The binder covered a mostly helical surface of the Gene 54 protein from a Mycobacterium phage, where a patch of alanine, valine, proline and glycine lies between charged side chains. The starting design, a 65-residue minibinder, met this surface with helix 1, strand 3 and the loop joining them.

Target sequence: MSKRIVVISDTQIPFDDRKQLKAVVGFIGDTQPDEVVHIGDLMDYPSPSRWTKGSSEEFAQRIKPDSEQAKTRFLAPLRAVYDGPVGVHEGNHDRRPFDYLHKFAPALVEYADQFKFENLLDFDGFGVTVLPEFYKVAPGWISTHGHRGGVRVTQKSADTAYNAMQRFGTSVIIGHTHRQGIKPHTWGYGGHQKVLWSMEVGNLMNMKLAQYLKGATANWQSGFGLLTVDGNHVKPELVPIVGGRFSVDGHVWEV

Starting binder: MKLRLEIHKRENGTVIRIIYPEDGSVKDVLEGIMDDEDLDDFVDFLYNYMKRQGYDDIEIVIIYN

The two are predicted to dock like this:
Amino acid sequence: MSKRIVVISDTQIPFDDRKQLKAVVGFIGDTQPDEVVHIGDLMDYPSPSRWTKGSSEEFAQRIKPDSEQAKTRFLAPLRAVYDGPVGVHEGNHDRRPFDYLHKFAPALVEYADQFKFENLLDFDGFGVTVLPEFYKVAPGWISTHGHRGGVRVTQKSADTAYNAMQRFGTSVIIGHTHRQGIKPHTWGYGGHQKVLWSMEVGNLMNMKLAQYLKGATANWQSGFGLLTVDGNHVKPELVPIVGGRFSVDGHVWEV
Amino acid sequence: MKLRLEIHKRENGTVIRIIYPEDGSVKDVLEGIMDDEDLDDFVDFLYNYMKRQGYDDIEIVIIYN
Repeated sequence: MSKRIVVISDTQIPFDDRKQLKAVVGFIGDTQPDEVVHIGDLMDYPSPSRWTKGSSEEFAQRIKPDSEQAKTRFLAPLRAVYDGPVGVHEGNHDRRPFDYLHKFAPALVEYADQFKFENLLDFDGFGVTVLPEFYKVAPGWISTHGHRGGVRVTQKSADTAYNAMQRFGTSVIIGHTHRQGIKPHTWGYGGHQKVLWSMEVGNLMNMKLAQYLKGATANWQSGFGLLTVDGNHVKPELVPIVGGRFSVDGHVWEV
Repeated sequence: MKLRLEIHKRENGTVIRIIYPEDGSVKDVLEGIMDDEDLDDFVDFLYNYMKRQGYDDIEIVIIYN
């Protein structure tokens, strides 16, 4: 019996696209996948700037309100419609409160547990699992955020995932790049060939807001991914969100 | 029978309670302290989702402590 895995990434709450996120959670409720994986950067937690007076205080003041927004915008709506397995990778943004405490307030390290990603968002209360850095999402496939493992980040869609595929020797899904792309590559010789896949799933961010923050247009795409798994057979699929809608299996979801 | 969405606004946070008409079962979602706009978006999401699931008669009730 085939399984379907929904793969999302880079919501970066509170800078998420609220309509897209609602539509994707609604899609999960409507279709009841066998597993949901968030590849990381669920939160943004903007870093303090050395050049902006008061930014360290602003960062600290926003940790709790931004974490509560993630519960309201994502975790609670998801669990209102979906009781299946939910796994979340810790991205580089998701670690910022914990890393800040360790770097700039080491005297308070004994209180650090409450600033762990899973504790800020109450993953135990929502029945959410923190995934290991490299998660075997399907036979012959791993998921990882894409910010670690010595992977060279590039600018073209799927090229960063291709570098990860080469380095790790397996089919791979990453986030982090905010781009959508998928490419196969055949390895081997003669009758001893296999196809490995490189996949980047895109983001669910408010692109207008993200553009203001960056000061330039980024090569980013809105969307998510699907894996259909039947034994050792795995079919990857990208789902772009374009013009306020996306489609899967001939059905349309409005954003 | 009506599907009931209760919004309990409490000092320590908002609880959204779903009461199913089939068997009276209850599902609570604890939201903590919520921005009013985010709460409205969540309730709107639930209302539309439950409509798609076949609940044509939905009652929304706000309860203050």

All structures and outcomes here came from computation, and none was measured in an experiment. Each variant was made from, and compared with, the best design up to that point, called the reference.

## Variant 1: K27W+Q53L

The K27W+Q53L variant was predicted to bind the target far worse. In the reference, Lys27 on strand 3 hydrogen-bonded to the backbone of target Arg79 and formed a salt bridge with Asp83, while the binder's Gln53 on helix 1 hydrogen-bonded to target Asp30. The variant could not be placed reliably on the target. Tryptophan lacks the charge and leucine the hydrogen-bonding group, so either mutation could have been responsible.

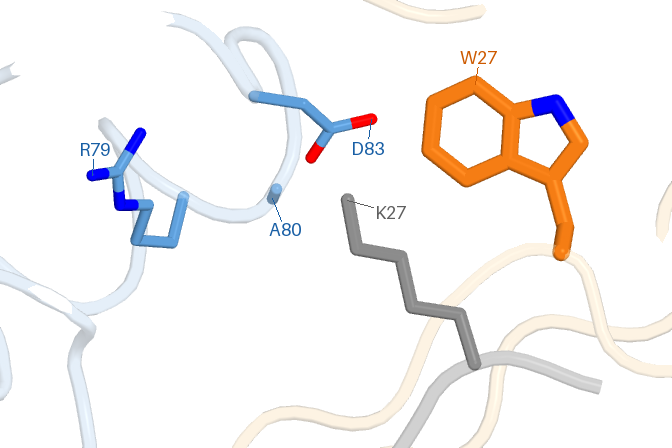
K27W laid onto the reference pose near target Arg79, Ala80 and Asp83, with the old side chain gray, the new one orange and target residues blue. These views use one predicted model apiece and draw its polar contacts as dashes; the discussion ignores those that don't recur across predictions.

## Variant 2: F45M

With F45M, the binder's predicted hold on the target loosened. Phe45 on helix 1 had rested against target Lys22, Val25, Gly26, Pro77 and Val81, and methionine no longer reached Val25 or Gly26. Binder Gln53 also lost its hydrogen bond, and new packing of binder Phe42 and Arg52 against target Ala80 and Asp30, respectively, did not compensate. A broad, rigid ring probably covered this patch better than a thin, flexible chain.

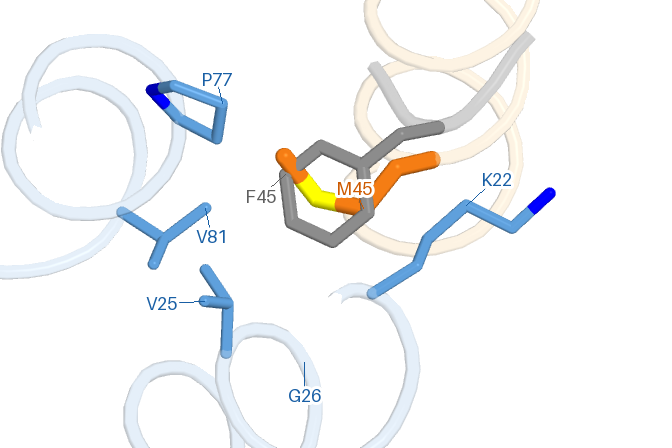
F45M among target Lys22, Val25, Gly26, Pro77 and Val81.

## Variant 3: M34E+R52G

In the predictions, M34E+R52G looked like a much worse binder than the reference. Met34 in the binder's loop had lain against target Thr72, and Arg52 on helix 1 had formed a salt bridge with target Asp30. No dependable complex emerged. Glycine cannot make that bridge and tends to destabilize helices, though the new glutamate may also have contributed.

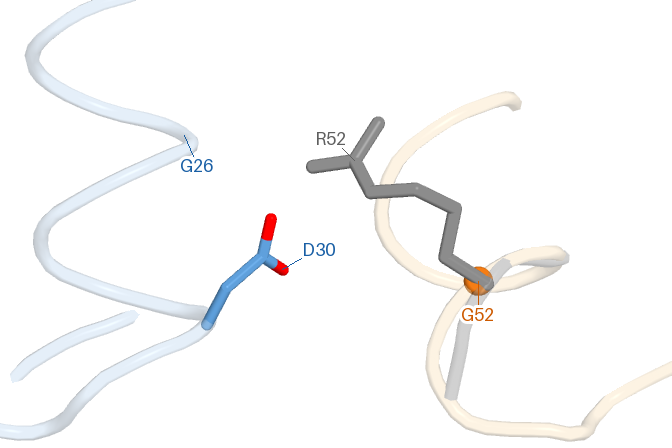
R52G superimposed on the reference pose beside target Gly26 and Asp30.

## Variant 4: I33V+R52M

The binder bearing I33V+R52M was predicted to engage the target far less tightly than the reference, and its position was uncertain. Ile33 in the loop had only grazed target Glu68. The likelier cause was therefore methionine at binder position 52, which kept much of arginine's length but offered no charge to target Asp30.

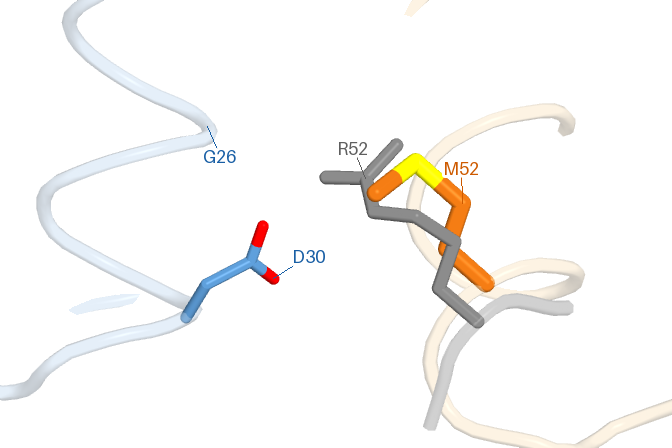
R52M beside target Gly26 and Asp30.

## Variant 5: K27Y+F42M

The K27Y+F42M variant bound far worse, going by the calculations, and found no convincing placement. Tyrosine could not replace the salt bridge from binder Lys27 to target Asp83, and methionine removed the helix 1 ring that had covered target Ala76 and Pro77. The two effects could not be separated.

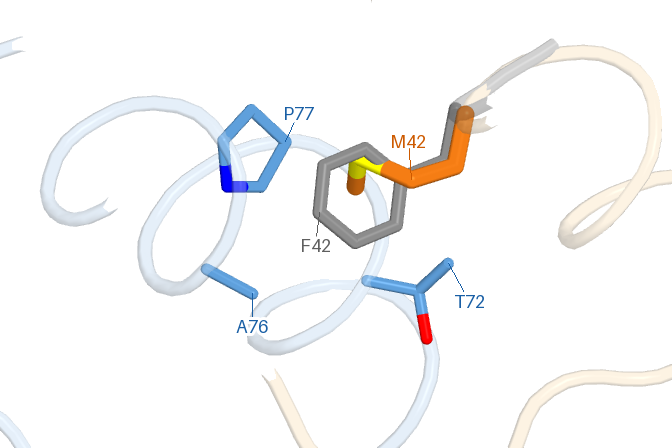
F42M overlaid on the reference pose near target Thr72, Ala76 and Pro77.

## Variant 6: D28I+M34R

D28I+M34R left the predicted hold on the target tighter, and this variant became the reference. The contacts did not explain why: position 28 on strand 3 had no persistent partner before or after, and Arg34 gave up methionine's packing against target Thr72 without gaining a stable replacement. Isoleucine generally suits a strand better than aspartate, which may have helped, but neither mutation was tested alone.

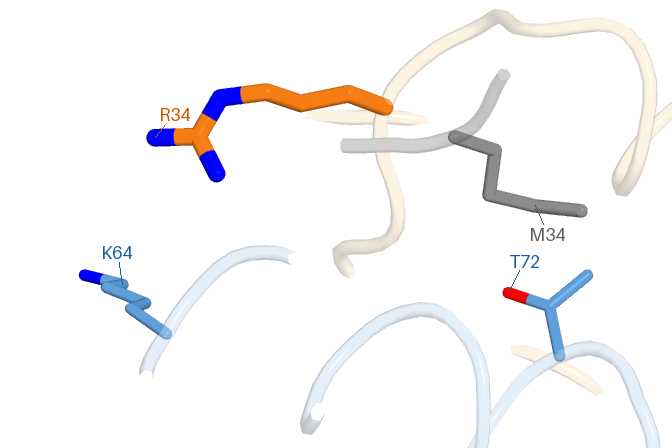
M34R near target Lys64 and Thr72.

## Variant 7: L46Q+R52H

The L46Q+R52H variant was computed to bind much worse, with no trustworthy bound arrangement. Leu46 on helix 1 had only brushed target Ala80, although a polar glutamine there might have disturbed the binder's own packing. Histidine, shorter than arginine and mostly neutral, was probably also a poor partner for target Asp30.

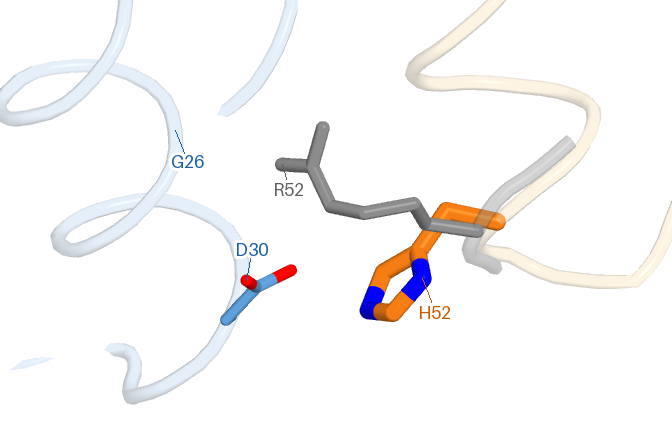
R52H next to target Gly26 and Asp30.

## Variant 8: K27R+F45Y

With K27R+F45Y, the modelled hold loosened sharply, and the binder's placement became unclear. In the reference, Lys27 lay against target Ala80, hydrogen-bonded to the backbone of Arg79 and Ala80, and paired with Asp83. Arginine's wider head may have fitted that site badly. Equally, tyrosine at binder position 45 may have pushed a hydroxyl into the nonpolar patch around target Val25 and Pro77.

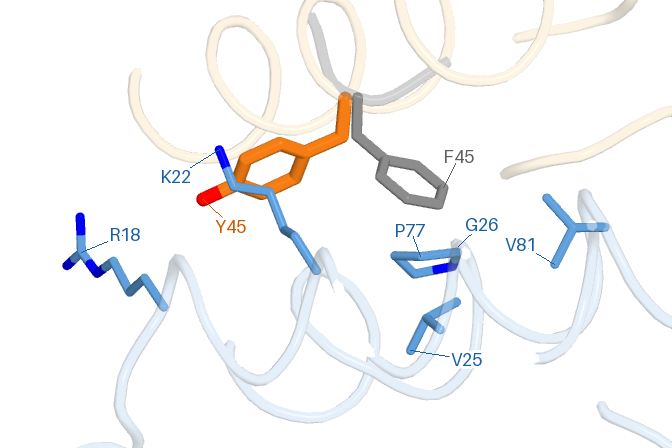
F45Y laid onto the reference pose among target Lys22, Val25, Gly26, Pro77 and Val81.

## Variant 9: F42A+L46D

The F42A+L46D variant looked like a far worse binder in the calculations, which gave no reliable complex. Binder Phe42 had covered target Ala76, Pro77 and Ala80, a span that alanine is too small to fill. Aspartate at binder position 46 would also have put a charge beside this nonpolar surface. Both mutations plausibly hurt.

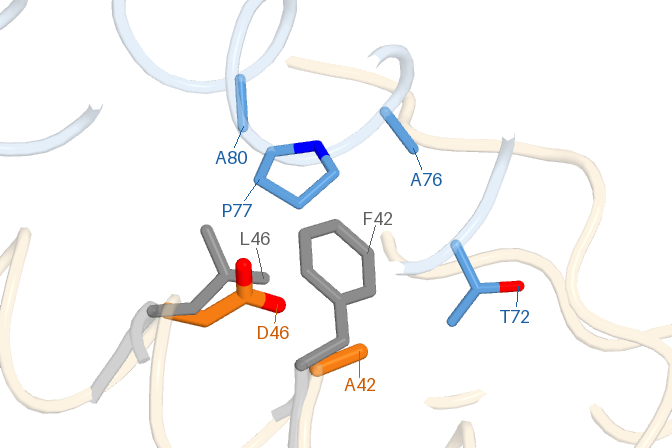
F42A+L46D superimposed on the reference pose, with target Thr72, Ala76, Pro77 and Ala80.

## Variant 10: K27I

The binder bearing K27I was expected to engage the target much less tightly than the reference. This mutation isolated the lysine, and it alone was enough to leave the complex poorly defined. Isoleucine's side chain can neither donate hydrogen bonds to the backbone of target Arg79 and Ala80 nor pair with Asp83, which suggested that the site needed the charged amino group.

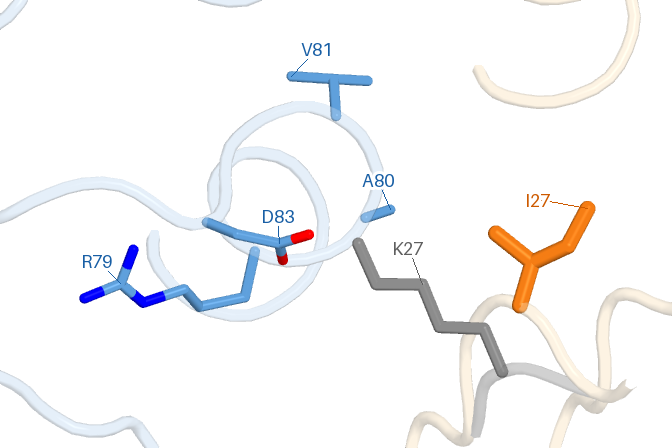
K27I overlaid on the reference pose near target Arg79, Ala80, Val81 and Asp83.

## Variant 11: K27R+F42R

The K27R+F42R variant bound far worse, according to the prediction, and had no settled position. Arginine in place of binder Phe42 would have brought a charge onto nonpolar target Ala76, Pro77 and Ala80, a likely penalty. Since K27R again came with another mutation, whether arginine could stand in for that lysine remained open.

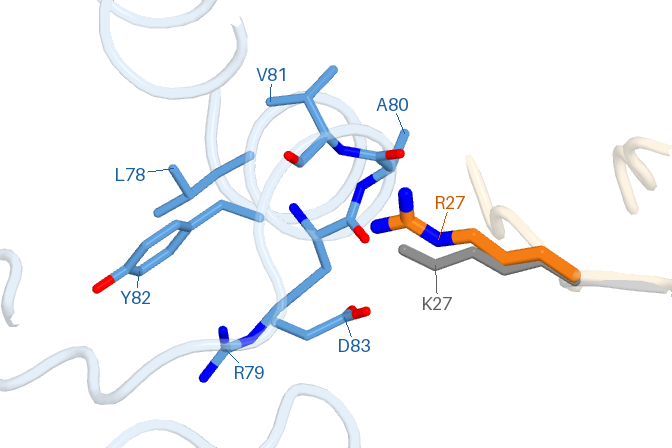
K27R laid onto the reference pose along target Leu78 through Asp83.

## Variant 12: D36E

D36E left the computed hold tighter and was carried into the new reference. Neither aspartate nor glutamate at this helix 1 position made lasting contact with the target. Nearby, however, binder Arg34 gained a salt bridge to target Glu68, packing against Lys71 and a hydrogen bond to Thr72. Glutamate favors helices more than aspartate does, so it may have acted indirectly, adjusting the start of the helix and the adjoining loop.

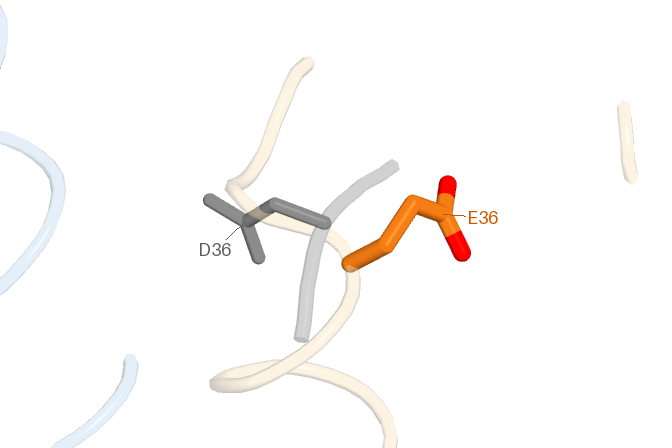
D36E, with no target residue close enough to be drawn.

## Variant 13: V26K+I33L

The V26K+I33L variant was predicted to bind better and became the reference. Val26 on strand 3 had lacked a regular partner, but Lys26 lay against target Ala80, hydrogen-bonded to the backbone of Arg79 and Ala80, and paired with Asp83. Binder Lys27 gave up its bonds to target Arg79 and Asp83.

Along the same strand, Val29 left target Ala80, Ile28 settled against target Ala76 and Ala80, and Leu30 met target Lys71. This suggested that the strand had shifted by one residue, bringing the isoleucine introduced earlier into the interface. Binder position 33 only skimmed target Glu68 before and after, so V26K was the likelier driver, though it was not tested alone.

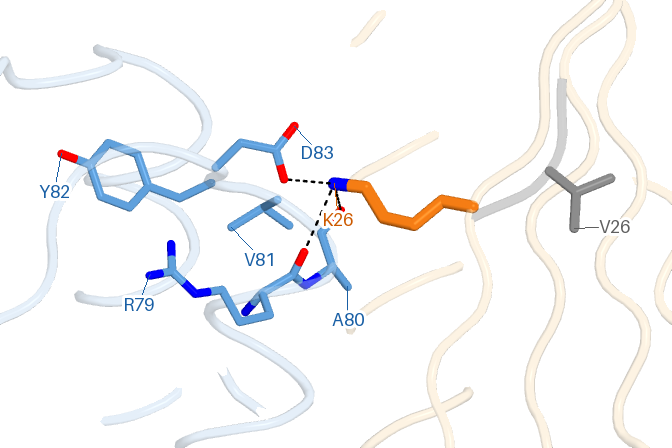
V26K near target Arg79 through Asp83, with the old binder laid onto the new pose.

## Variant 14: Y49K

With Y49K, the predicted hold loosened greatly, and no credible bound position remained. Tyr49 on helix 1 had hydrogen-bonded to the backbone of target Gly29 and rested against Gly29 and Val81. Lysine can donate hydrogen bonds too, but it probably could not replace a flat ring lying over the exposed backbone of a glycine.

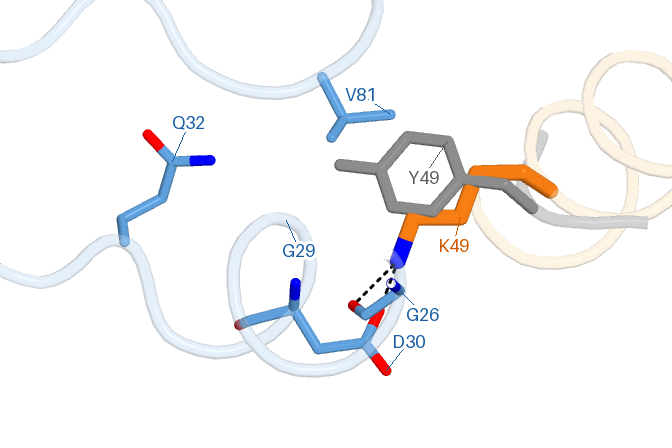
Y49K near target Gly26, Gly29, Asp30, Gln32 and Val81.

## Variant 15: Q53K

As modelled, Q53K looked like neither a better nor a worse binder than the reference, and it was not kept. Binder Gln53 had hydrogen-bonded to target Asp30, whereas lysine made only glancing contact with Gly29 and Asp30 and formed no salt bridge. That hydrogen bond thus seemed dispensable, at least with a positive charge in its place.

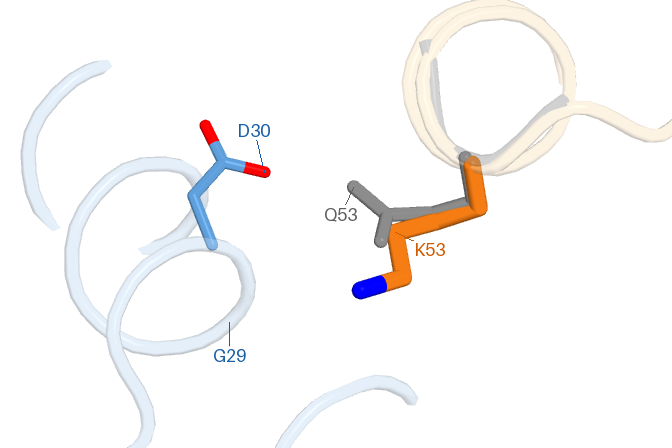
Q53K beside target Gly29 and Asp30.

## Variant 16: E31K+N48D

The binder bearing E31K+N48D was predicted to engage the target about as tightly as the reference, which stayed in place. Glu31 on strand 3 had grazed target Glu68, and lysine only brushed Glu68 and Asp122. Position 48 on helix 1 had no consistent contact either way. Binder Arg34 lost a hydrogen bond to the backbone of target Glu68, with no evident net cost.

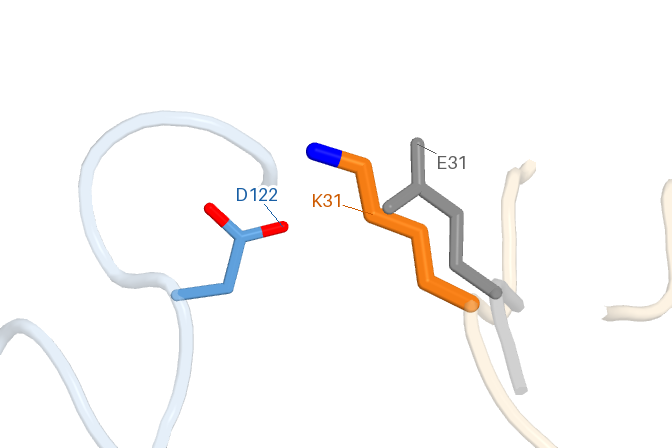
E31K near target Asp122.

## Variant 17: R10Y+E31K

The R10Y+E31K variant bound about equally, by the calculations, and was not carried forward. Position 10 on strand 1 made no sustained contact as arginine or tyrosine, and binder Lys31 again only skimmed target Glu68. Reversing a charge next to an acidic residue apparently achieved little when the side chains hardly met.

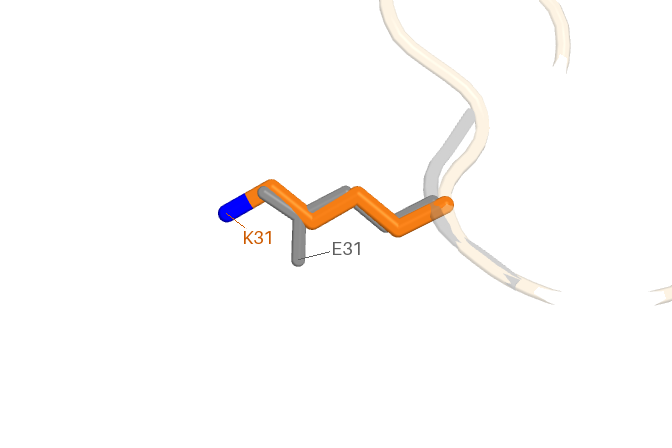
E31K, with no target residue near enough to be shown.

## Variant 18: E31M+R52Y

E31M+R52Y left the predicted hold far looser, without a well-defined complex. Binder Glu31 was peripheral and had been replaced in earlier variants with little net effect. Suspicion therefore fell on tyrosine at binder position 52, which could not reproduce arginine's salt bridge to target Asp30.

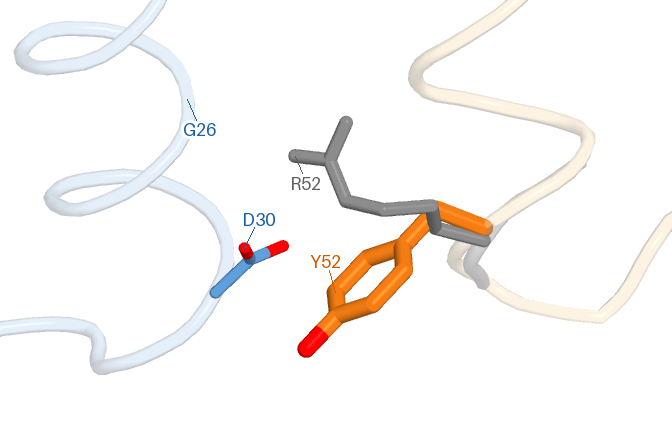
R52Y overlaid on the reference pose beside target Gly26 and Asp30.

## The final design and what the target favored

The best design was variant 13, which carried V26K+D28I+I33L+M34R+D36E relative to the start. It was predicted to bind far better than the starting design, with a confidently modelled interface.

Final binder: MKLRLEIHKRENGTVIRIIYPEDGSKKIVLEGLRDEEDLDDFVDFLYNYMKRQGYDDIEIVIIYN

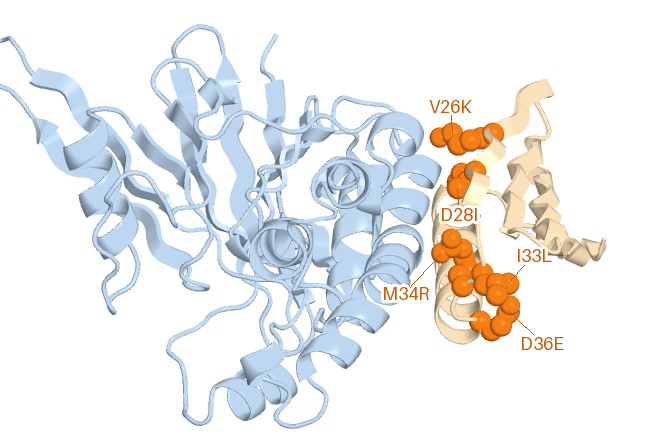
The whole final complex, with the target pale blue, the binder pale orange and the side chains that differ from the start as orange spheres.

The predictions favored aromatic rings over the target's nonpolar patch: binder Phe42 on target Ala76, Pro77 and Ala80, binder Phe45 around target Val25, Gly26 and Pro77, and binder Tyr49 on target Gly29 and Val81. Single mutations supported Phe45 and Tyr49, while the case for Phe42 rested on paired ones. In the final model, the binder's aliphatic Ile28 and Leu30 added cover around target Ala76.

Around that patch, the predictions favored complementary charges. A lysine on strand 3, finally at position 26, reached target Asp83 and the backbone of Arg79 and Ala80. Binder Arg52 paired with target Asp30, and every variant replacing it fared far worse, although each carried a second mutation. Binder Arg34 paired with target Glu68 once binder Glu36 was present. The binder's Asp38 bridged to target Arg18 and Arg73, and its Asp41 to target Arg18 and Lys22, but neither was ever varied.

Binder positions 10, 31, 48 and 53 appeared more forgiving. On these predictions, the changes to avoid were shrinking the central rings, putting charges in their place, and removing the positive side chains that faced target Asp83 and Asp30.